A surface crowded with arginines poses a double problem for a binder, which must accommodate their positive charges while fitting around their long side chains. The site on the gammaproteobacterial FAD assembly factor SdhE was such a surface, mostly helical, with acidic and hydrophobic residues among the arginines.

Target sequence: MDPAADLRRLRWRCRRGMRELDQLFERWLAREYPTAGDAERGVFLRLLDCEDDRLWRWFMGYEACPDAELAALIARIRALPA

Starting antibody Fv: VH: QVQLQESGPGLVKPSETLSLTCTVSGGSISERFLEWGWIRQPPGKGLEWIGSIWSEVYTYYNPSLKSRVTISVDTSKNQFSLKMNSMTAADTAVYYCAREILKALGPGSRPKVNYFDYWGQGTLVTVSS VL: QSALTQPPSVSGAPGQRVAISCTGSSADSDDGAGVHWYQQLPRTAPKLLIYGGNIRASGVPDRFSGSQSGTSASLVITGLQPEDEADYFCQSLDLSLGEDVFGTGTKVTVL

This is the structural model for those sequences.
Amino acid sequence: MDPAADLRRLRWRCRRGMRELDQLFERWLAREYPTAGDAERGVFLRLLDCEDDRLWRWFMGYEACPDAELAALIARIRALPA
Amino acid sequence: QVQLQESGPGLVKPSETLSLTCTVSGGSISERFLEWGWIRQPPGKGLEWIGSIWSEVYTYYNPSLKSRVTISVDTSKNQFSLKMNSMTAADTAVYYCAREILKALGPGSRPKVNYFDYWGQGTLVTVSS
Amino acid sequence: QSALTQPPSVSGAPGQRVAISCTGSSADSDDGAGVHWYQQLPRTAPKLLIYGGNIRASGVPDRFSGSQSGTSASLVITGLQPEDEADYFCQSLDLSLGEDVFGTGTKVTVL
């Protein structure tokens, strides 16, 4: 599988149909993912496997994520400037 | 409204490099959730995707062409470009640039869509044999 | 690169119904790709008609409709008119390969 094709599929997975969430994922994928290490990329893949209602609550601050690795990544994504 | 316009030579000699530029007006090439693509159509035949670029970050190429294709962006000129090395008569085609939009049609929606909403007029490139 | 399969041609008289099939699109329960349709009038660029399987682009008459199920999609033209004579292409993203894939094209002839 071509690494560029994997990334195009990843961008596809980042589209959840929720404007604010889609913007956060697009920003992270454009700015941070290219230089992220394998461990952090793996955590991001796990994050994308979560259900949309959970992701929404975590990213909007309505609920704390109980998984320490996901929570740390969520915080980093939320901290990226617009 | 967004408009795309191809520019470049209409005639290329065999083994030489094709260089085309697409100028985008009425919108920003850096807008989110977009990709910018090149598609070609040999006379009387179907459409073939050559490749796409997302911002300046990621390029995606048709595997059959990947070894000789480069797509790039110049954000200061609001343009993206195609270079294709080692042209042959089989590469004679109309070359289009196009904008590709990627979105989900609502929360948890299926299908997600990845379609070309604006196209350039196309430019015929002839490779003389 | 694979192509989506379409019939090479279909024809109908004015006022009739024609249908164009597009087969071989990716079907995935979580990441399914929509099928999109383009009209290409002679010596012009393709123009978007239908996206997401069944959504008409702005300005497209309601005699054009689309549907999608599994790995297949269909474009239907009712009330066929002389100006509908054109080539029609389907397109989708092949998620497994990360490639845009066009259909083989269908020439619609109005008799």

Binder residues are marked HC (heavy chain) or LC (light chain) and numbered sequentially along each chain; unmarked residues belong to SdhE. All structures and outcomes were computed, and none was checked by experiment. Each variant was made from the best design so far, called the parent sequence.

## Variant 1: LC D31Q

The predicted effect of LC D31Q on binding was neutral. The aspartate in CDR-L1 had only grazed W12, and the glutamine made no steady contact, so little seemed to be at stake. The parent sequence stayed.

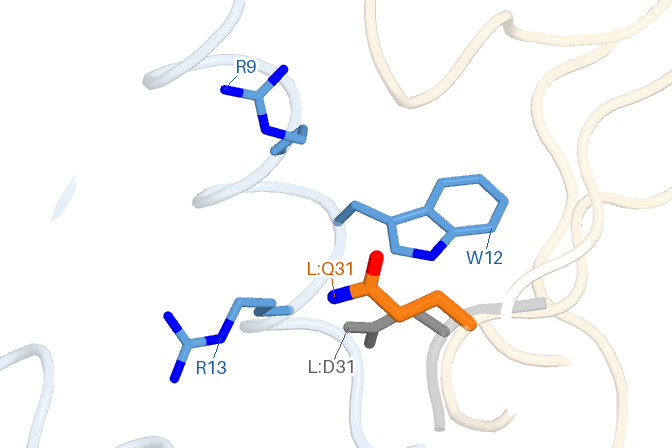
LC D31Q, with the old side chain in gray, the new one in orange, and target R9, W12 and R13 in blue. Each close-up shows one of several predicted models, with close polar atoms joined by dashes; the text follows the consensus of the predictions, so the two can differ.

## Variant 2: HC G106H

If tested, HC G106H was expected to come out level with the parent sequence. This CDR-H3 glycine had brushed R16 and G17, while histidine brushed only G17. HC G108 gained a backbone hydrogen bond to G17, but LC A33 lost contact with W12. The mutation was not kept.

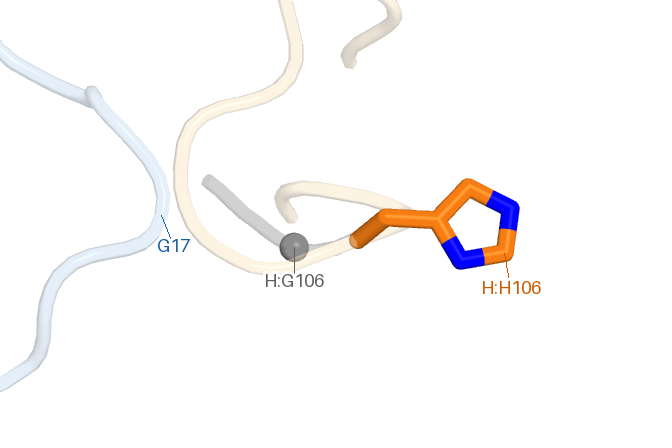
HC G106H beside target G17.

## Variant 3: HC W54F and HC Y58F

Making HC W54F and HC Y58F together was predicted to compromise binding severely. In CDR-H2, the tryptophan had rested against R11, E26, L29 and A30 and hydrogen-bonded to E26. The tyrosine had met L7 and P34 and bonded to the L29 backbone. Phenylalanine can form neither side-chain bond, a possible explanation, but the variant could not be placed reliably and the blame could not be divided. Both mutations were dropped.

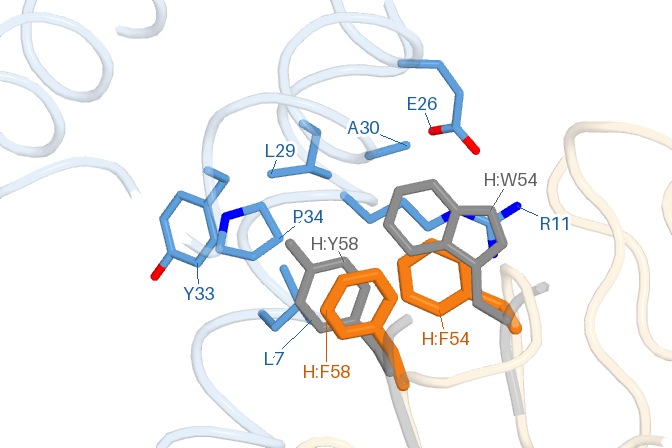
HC W54F and HC Y58F among target L7, R11, E26, L29, A30 and P34.

## Variant 4: LC L93F and LC G98A

The computed effect of LC L93F with LC G98A was positive. In CDR-L3, phenylalanine lay against R8 and W12 as leucine had, while alanine preserved glycine's backbone bond to R8 and added packing against A5 and R8. An aromatic face suits both arginine and tryptophan, and a methyl can fill a small gap, so either might have helped. Elsewhere, HC W49 reached R8, and the HC Y58 hydrogen bond moved to the A30 backbone. This variant became the parent sequence.

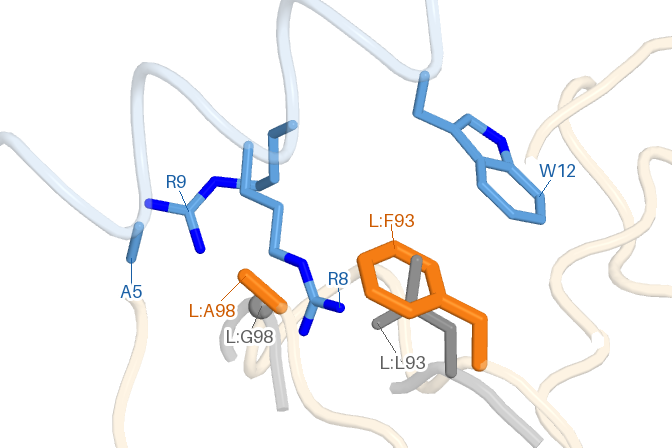
LC L93F and LC G98A with target A5, R8, R9 and W12.

## Variant 5: HC L102I

HC L102I was expected to tie with the parent sequence in a test. The CDR-H3 leucine had nestled against R11, W12 and R15, with a backbone bond to R15. Isoleucine retained only the R15 packing, so the contacts did not explain why it was tolerated. Leucine stayed.

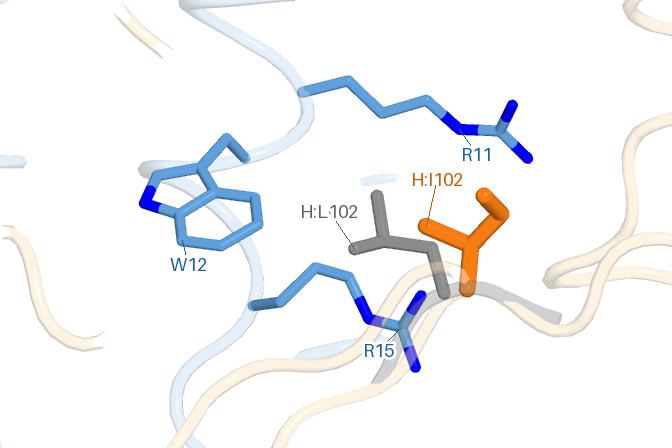
HC L102I with target R11, W12 and R15.

## Variant 6: HC A104T and HC G108L

Introducing HC A104T and HC G108L was predicted to weaken binding. In CDR-H3, threonine kept alanine's contact with R15 and added G17. Leucine, like glycine, only skimmed R16 and D52, now along with G17 and M18. Farther away, the contacts of HC W49 with R8 and HC W54 with L7 disappeared, suggesting that added bulk had shifted the binder. The pair was discarded.

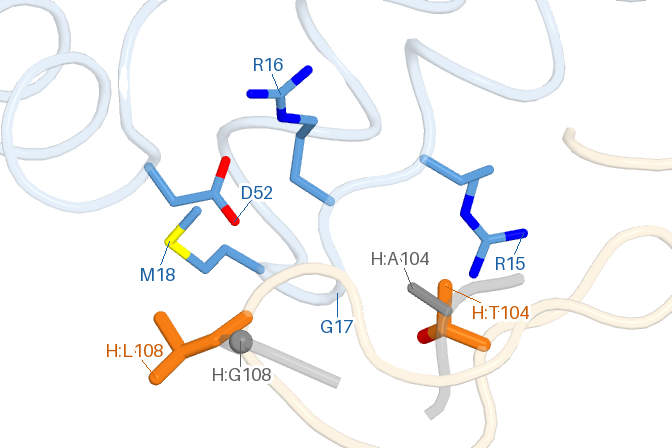
HC A104T and HC G108L near target R15, R16, G17, M18 and D52.

## Variant 7: HC Y58F

The modelled effect of HC Y58F alone was neutral, and it was not kept. The ring still met L7, A30 and P34, although the bond to the A30 backbone was gone. The hydroxyl thus looked dispensable, which cast suspicion on HC W54F in variant 3, albeit in a different parent sequence.

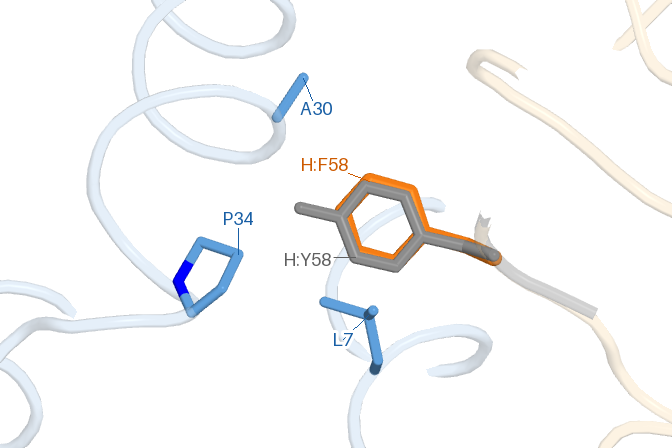
HC Y58F with target L7, A30 and P34.

## Variant 8: LC D31S

LC D31S was expected to test about even with the parent sequence, which stayed. The aspartate by now leaned on W12, whereas serine scarcely reached it. As with glutamine, this contact appeared to matter little.

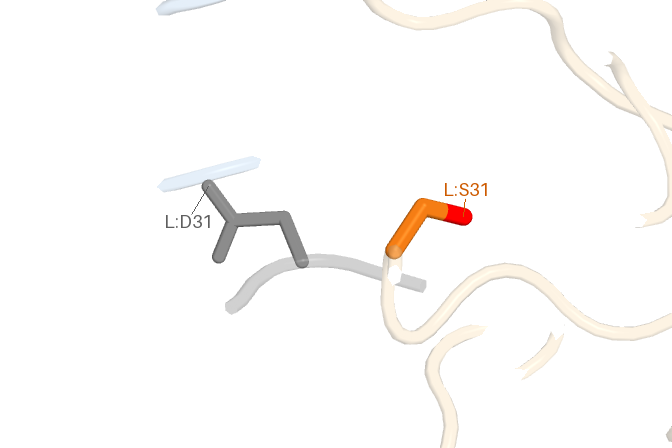
LC D31S, with the old binder laid onto the new pose and no target residue near enough to draw.

## Variant 9: HC L102K

With HC L102K, predicted binding was badly compromised. Leucine had fitted against R11, W12 and R15, but the lysine variant gave no trustworthy pose and was rejected. Since isoleucine had been tolerated, the likely trouble was a positive charge between two arginines.

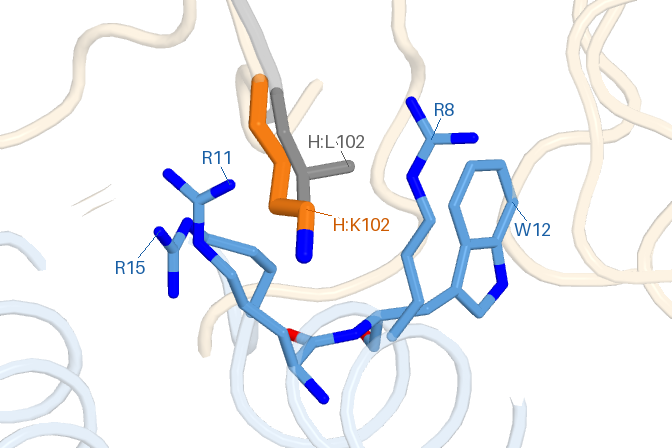
HC L102K laid onto the earlier design's pose, with target R8, R11, W12 and R15.

## Variant 10: HC Y60F

HC Y60F had a positive effect on predicted binding. This CDR-H2 tyrosine had touched A4 and R8, and phenylalanine reached L7 as well. The hydroxyl had made no hydrogen bond to the target, so removing it plausibly suited the nonpolar patch. The mutation joined the parent sequence.

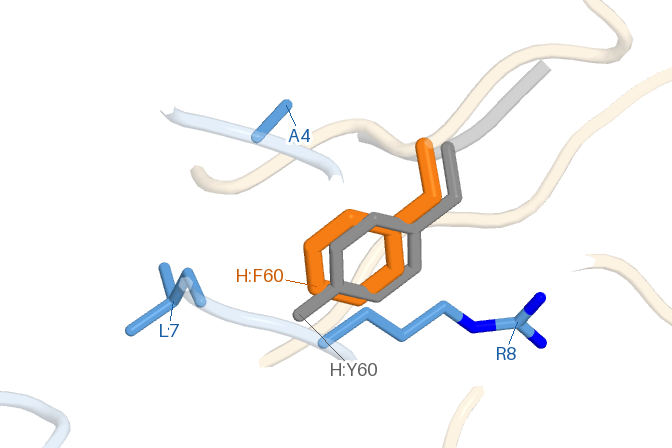
HC Y60F with target A4, L7 and R8.

## Variant 11: HC F33S

If tested, HC F33S was expected to match the parent sequence. In CDR-H1, serine kept the backbone bond to R11 but gave up the one to E26, along with the ring's packing against R15, D22, Q23 and E26. HC R32 settled against E26 and A30, perhaps compensating. The parent sequence was unchanged.

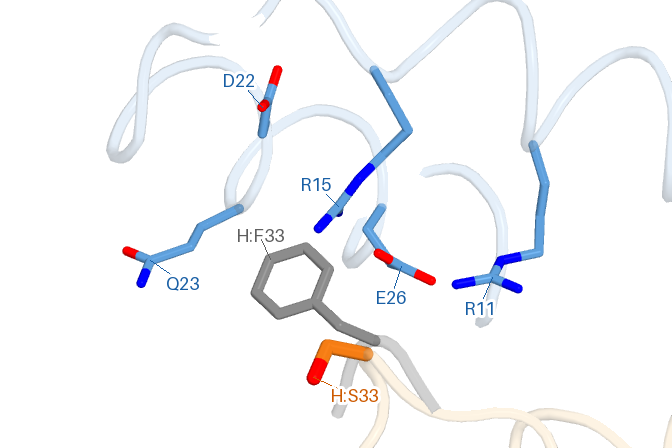
HC F33S with target R11, R15, D22, Q23 and E26.

## Variant 12: HC W54F and LC S96P

Combining HC W54F with LC S96P was predicted to impair binding greatly. The CDR-L3 proline retained serine's backbone bond to R9. Phenylalanine still touched R11 and E26 but lost tryptophan's contacts with L7, L29 and A30 and its bond to E26. The smaller ring was the likelier culprit, though it was never tried alone. Neither mutation was kept.

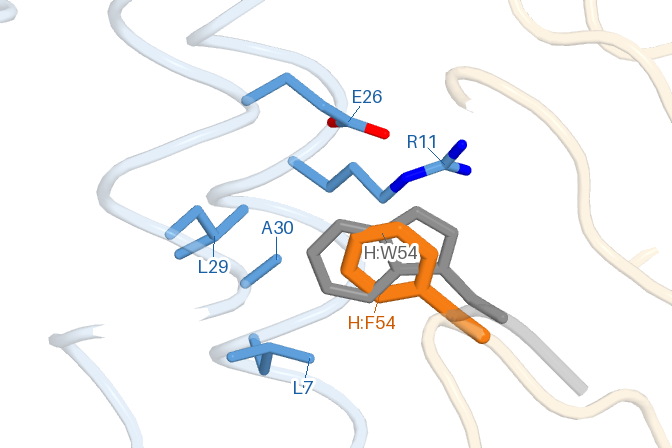
HC W54F with target L7, R11, E26, L29 and A30.

## Variant 13: HC F33S and HC N114Q

The computed effect of HC F33S with HC N114Q was positive. Serine again held only the backbone bond to R11. In CDR-H3, asparagine had hardly reached W12, whereas glutamine, one methylene longer, packed against it and formed a hydrogen bond. Elsewhere, HC S52 gained a bond to R8, while HC W54 lost its bond to E26. Because HC F33S alone had been neutral, glutamine probably supplied the gain, at least alongside serine. Both entered the parent sequence.

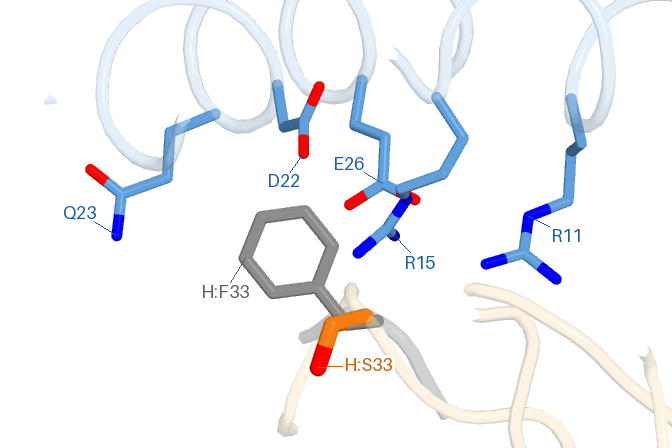
HC F33S beside target R11, R15, D22, Q23 and E26.

## Variant 14: HC R32D and LC F93L

HC R32D with LC F93L was expected to fall behind the parent sequence. The CDR-H1 arginine had lain against E26, close to the like-charged R31. Aspartate only brushed R11, E26 and R31, and may have been repelled by E26. Leucine still met R8 and W12, but without an aromatic face. Either mutation could have been responsible, and both were dropped.

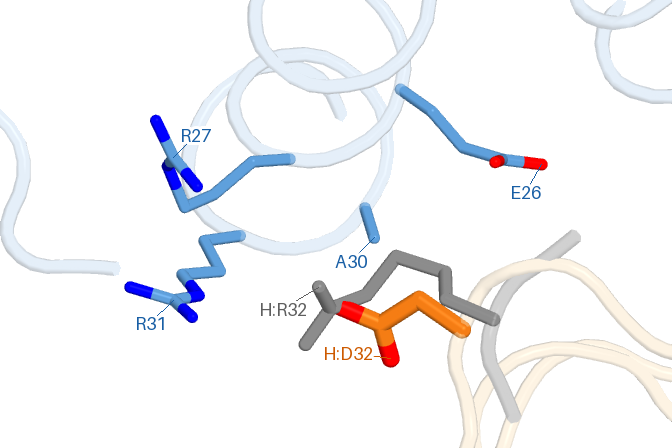
HC R32D with target E26, R27, A30 and R31.

## Variant 15: HC E35T and LC F93I

Making HC E35T and LC F93I was predicted to damage binding heavily. The CDR-H1 glutamate had formed salt bridges with R8 and R11, and the phenylalanine had covered R8 and W12. No dependable pose emerged. Losing the charge was a plausible cause, but isoleucine's share was unknown. The pair was rejected.

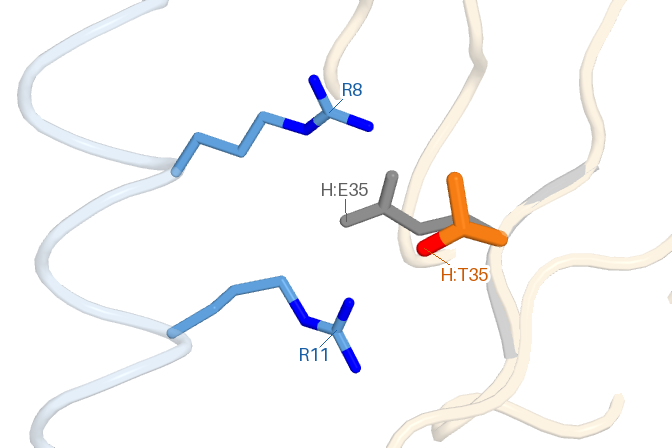
HC E35T laid onto the earlier design's pose, with target R8 and R11.

## The final design and its lessons

Variant 13 was the best overall, with predicted binding far better than at the start. It carried HC F33S, HC Y60F, HC N114Q, LC L93F and LC G98A.

Final sequence: VH: QVQLQESGPGLVKPSETLSLTCTVSGGSISERSLEWGWIRQPPGKGLEWIGSIWSEVYTFYNPSLKSRVTISVDTSKNQFSLKMNSMTAADTAVYYCAREILKALGPGSRPKVQYFDYWGQGTLVTVSS VL: QSALTQPPSVSGAPGQRVAISCTGSSADSDDGAGVHWYQQLPRTAPKLLIYGGNIRASGVPDRFSGSQSGTSASLVITGLQPEDEADYFCQSFDLSLAEDVFGTGTKVTVL

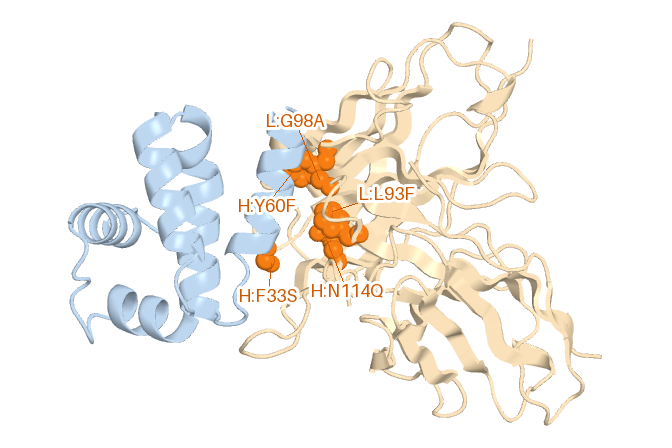
The final complex, with the target in pale blue, the binder in pale orange, and side chains that differ from the start as orange spheres.

The predictions favored a binder centered on R8, R11 and W12. Acidic side chains at HC 35, HC 100 and LC 100 paired with R8, and HC 35 also paired with R11. Around them, the favored design used phenylalanine at HC 60 and LC 93, a small alanine at LC 98, and a glutamine at HC 114 long enough to reach W12. HC 54 appeared to need tryptophan's breadth more than its hydrogen bond, HC 58 accepted either aromatic ring tried, and HC 102 suited an uncharged, aliphatic side chain.

LC 31, HC 33 and HC 106 tolerated the replacements tried. The predictions argued against positive charge at HC 102 and, on the less certain evidence of paired mutations, against shrinking HC 54, neutralizing HC 35, reversing the charge at HC 32, removing the ring at LC 93, or enlarging HC 104 and HC 108 together.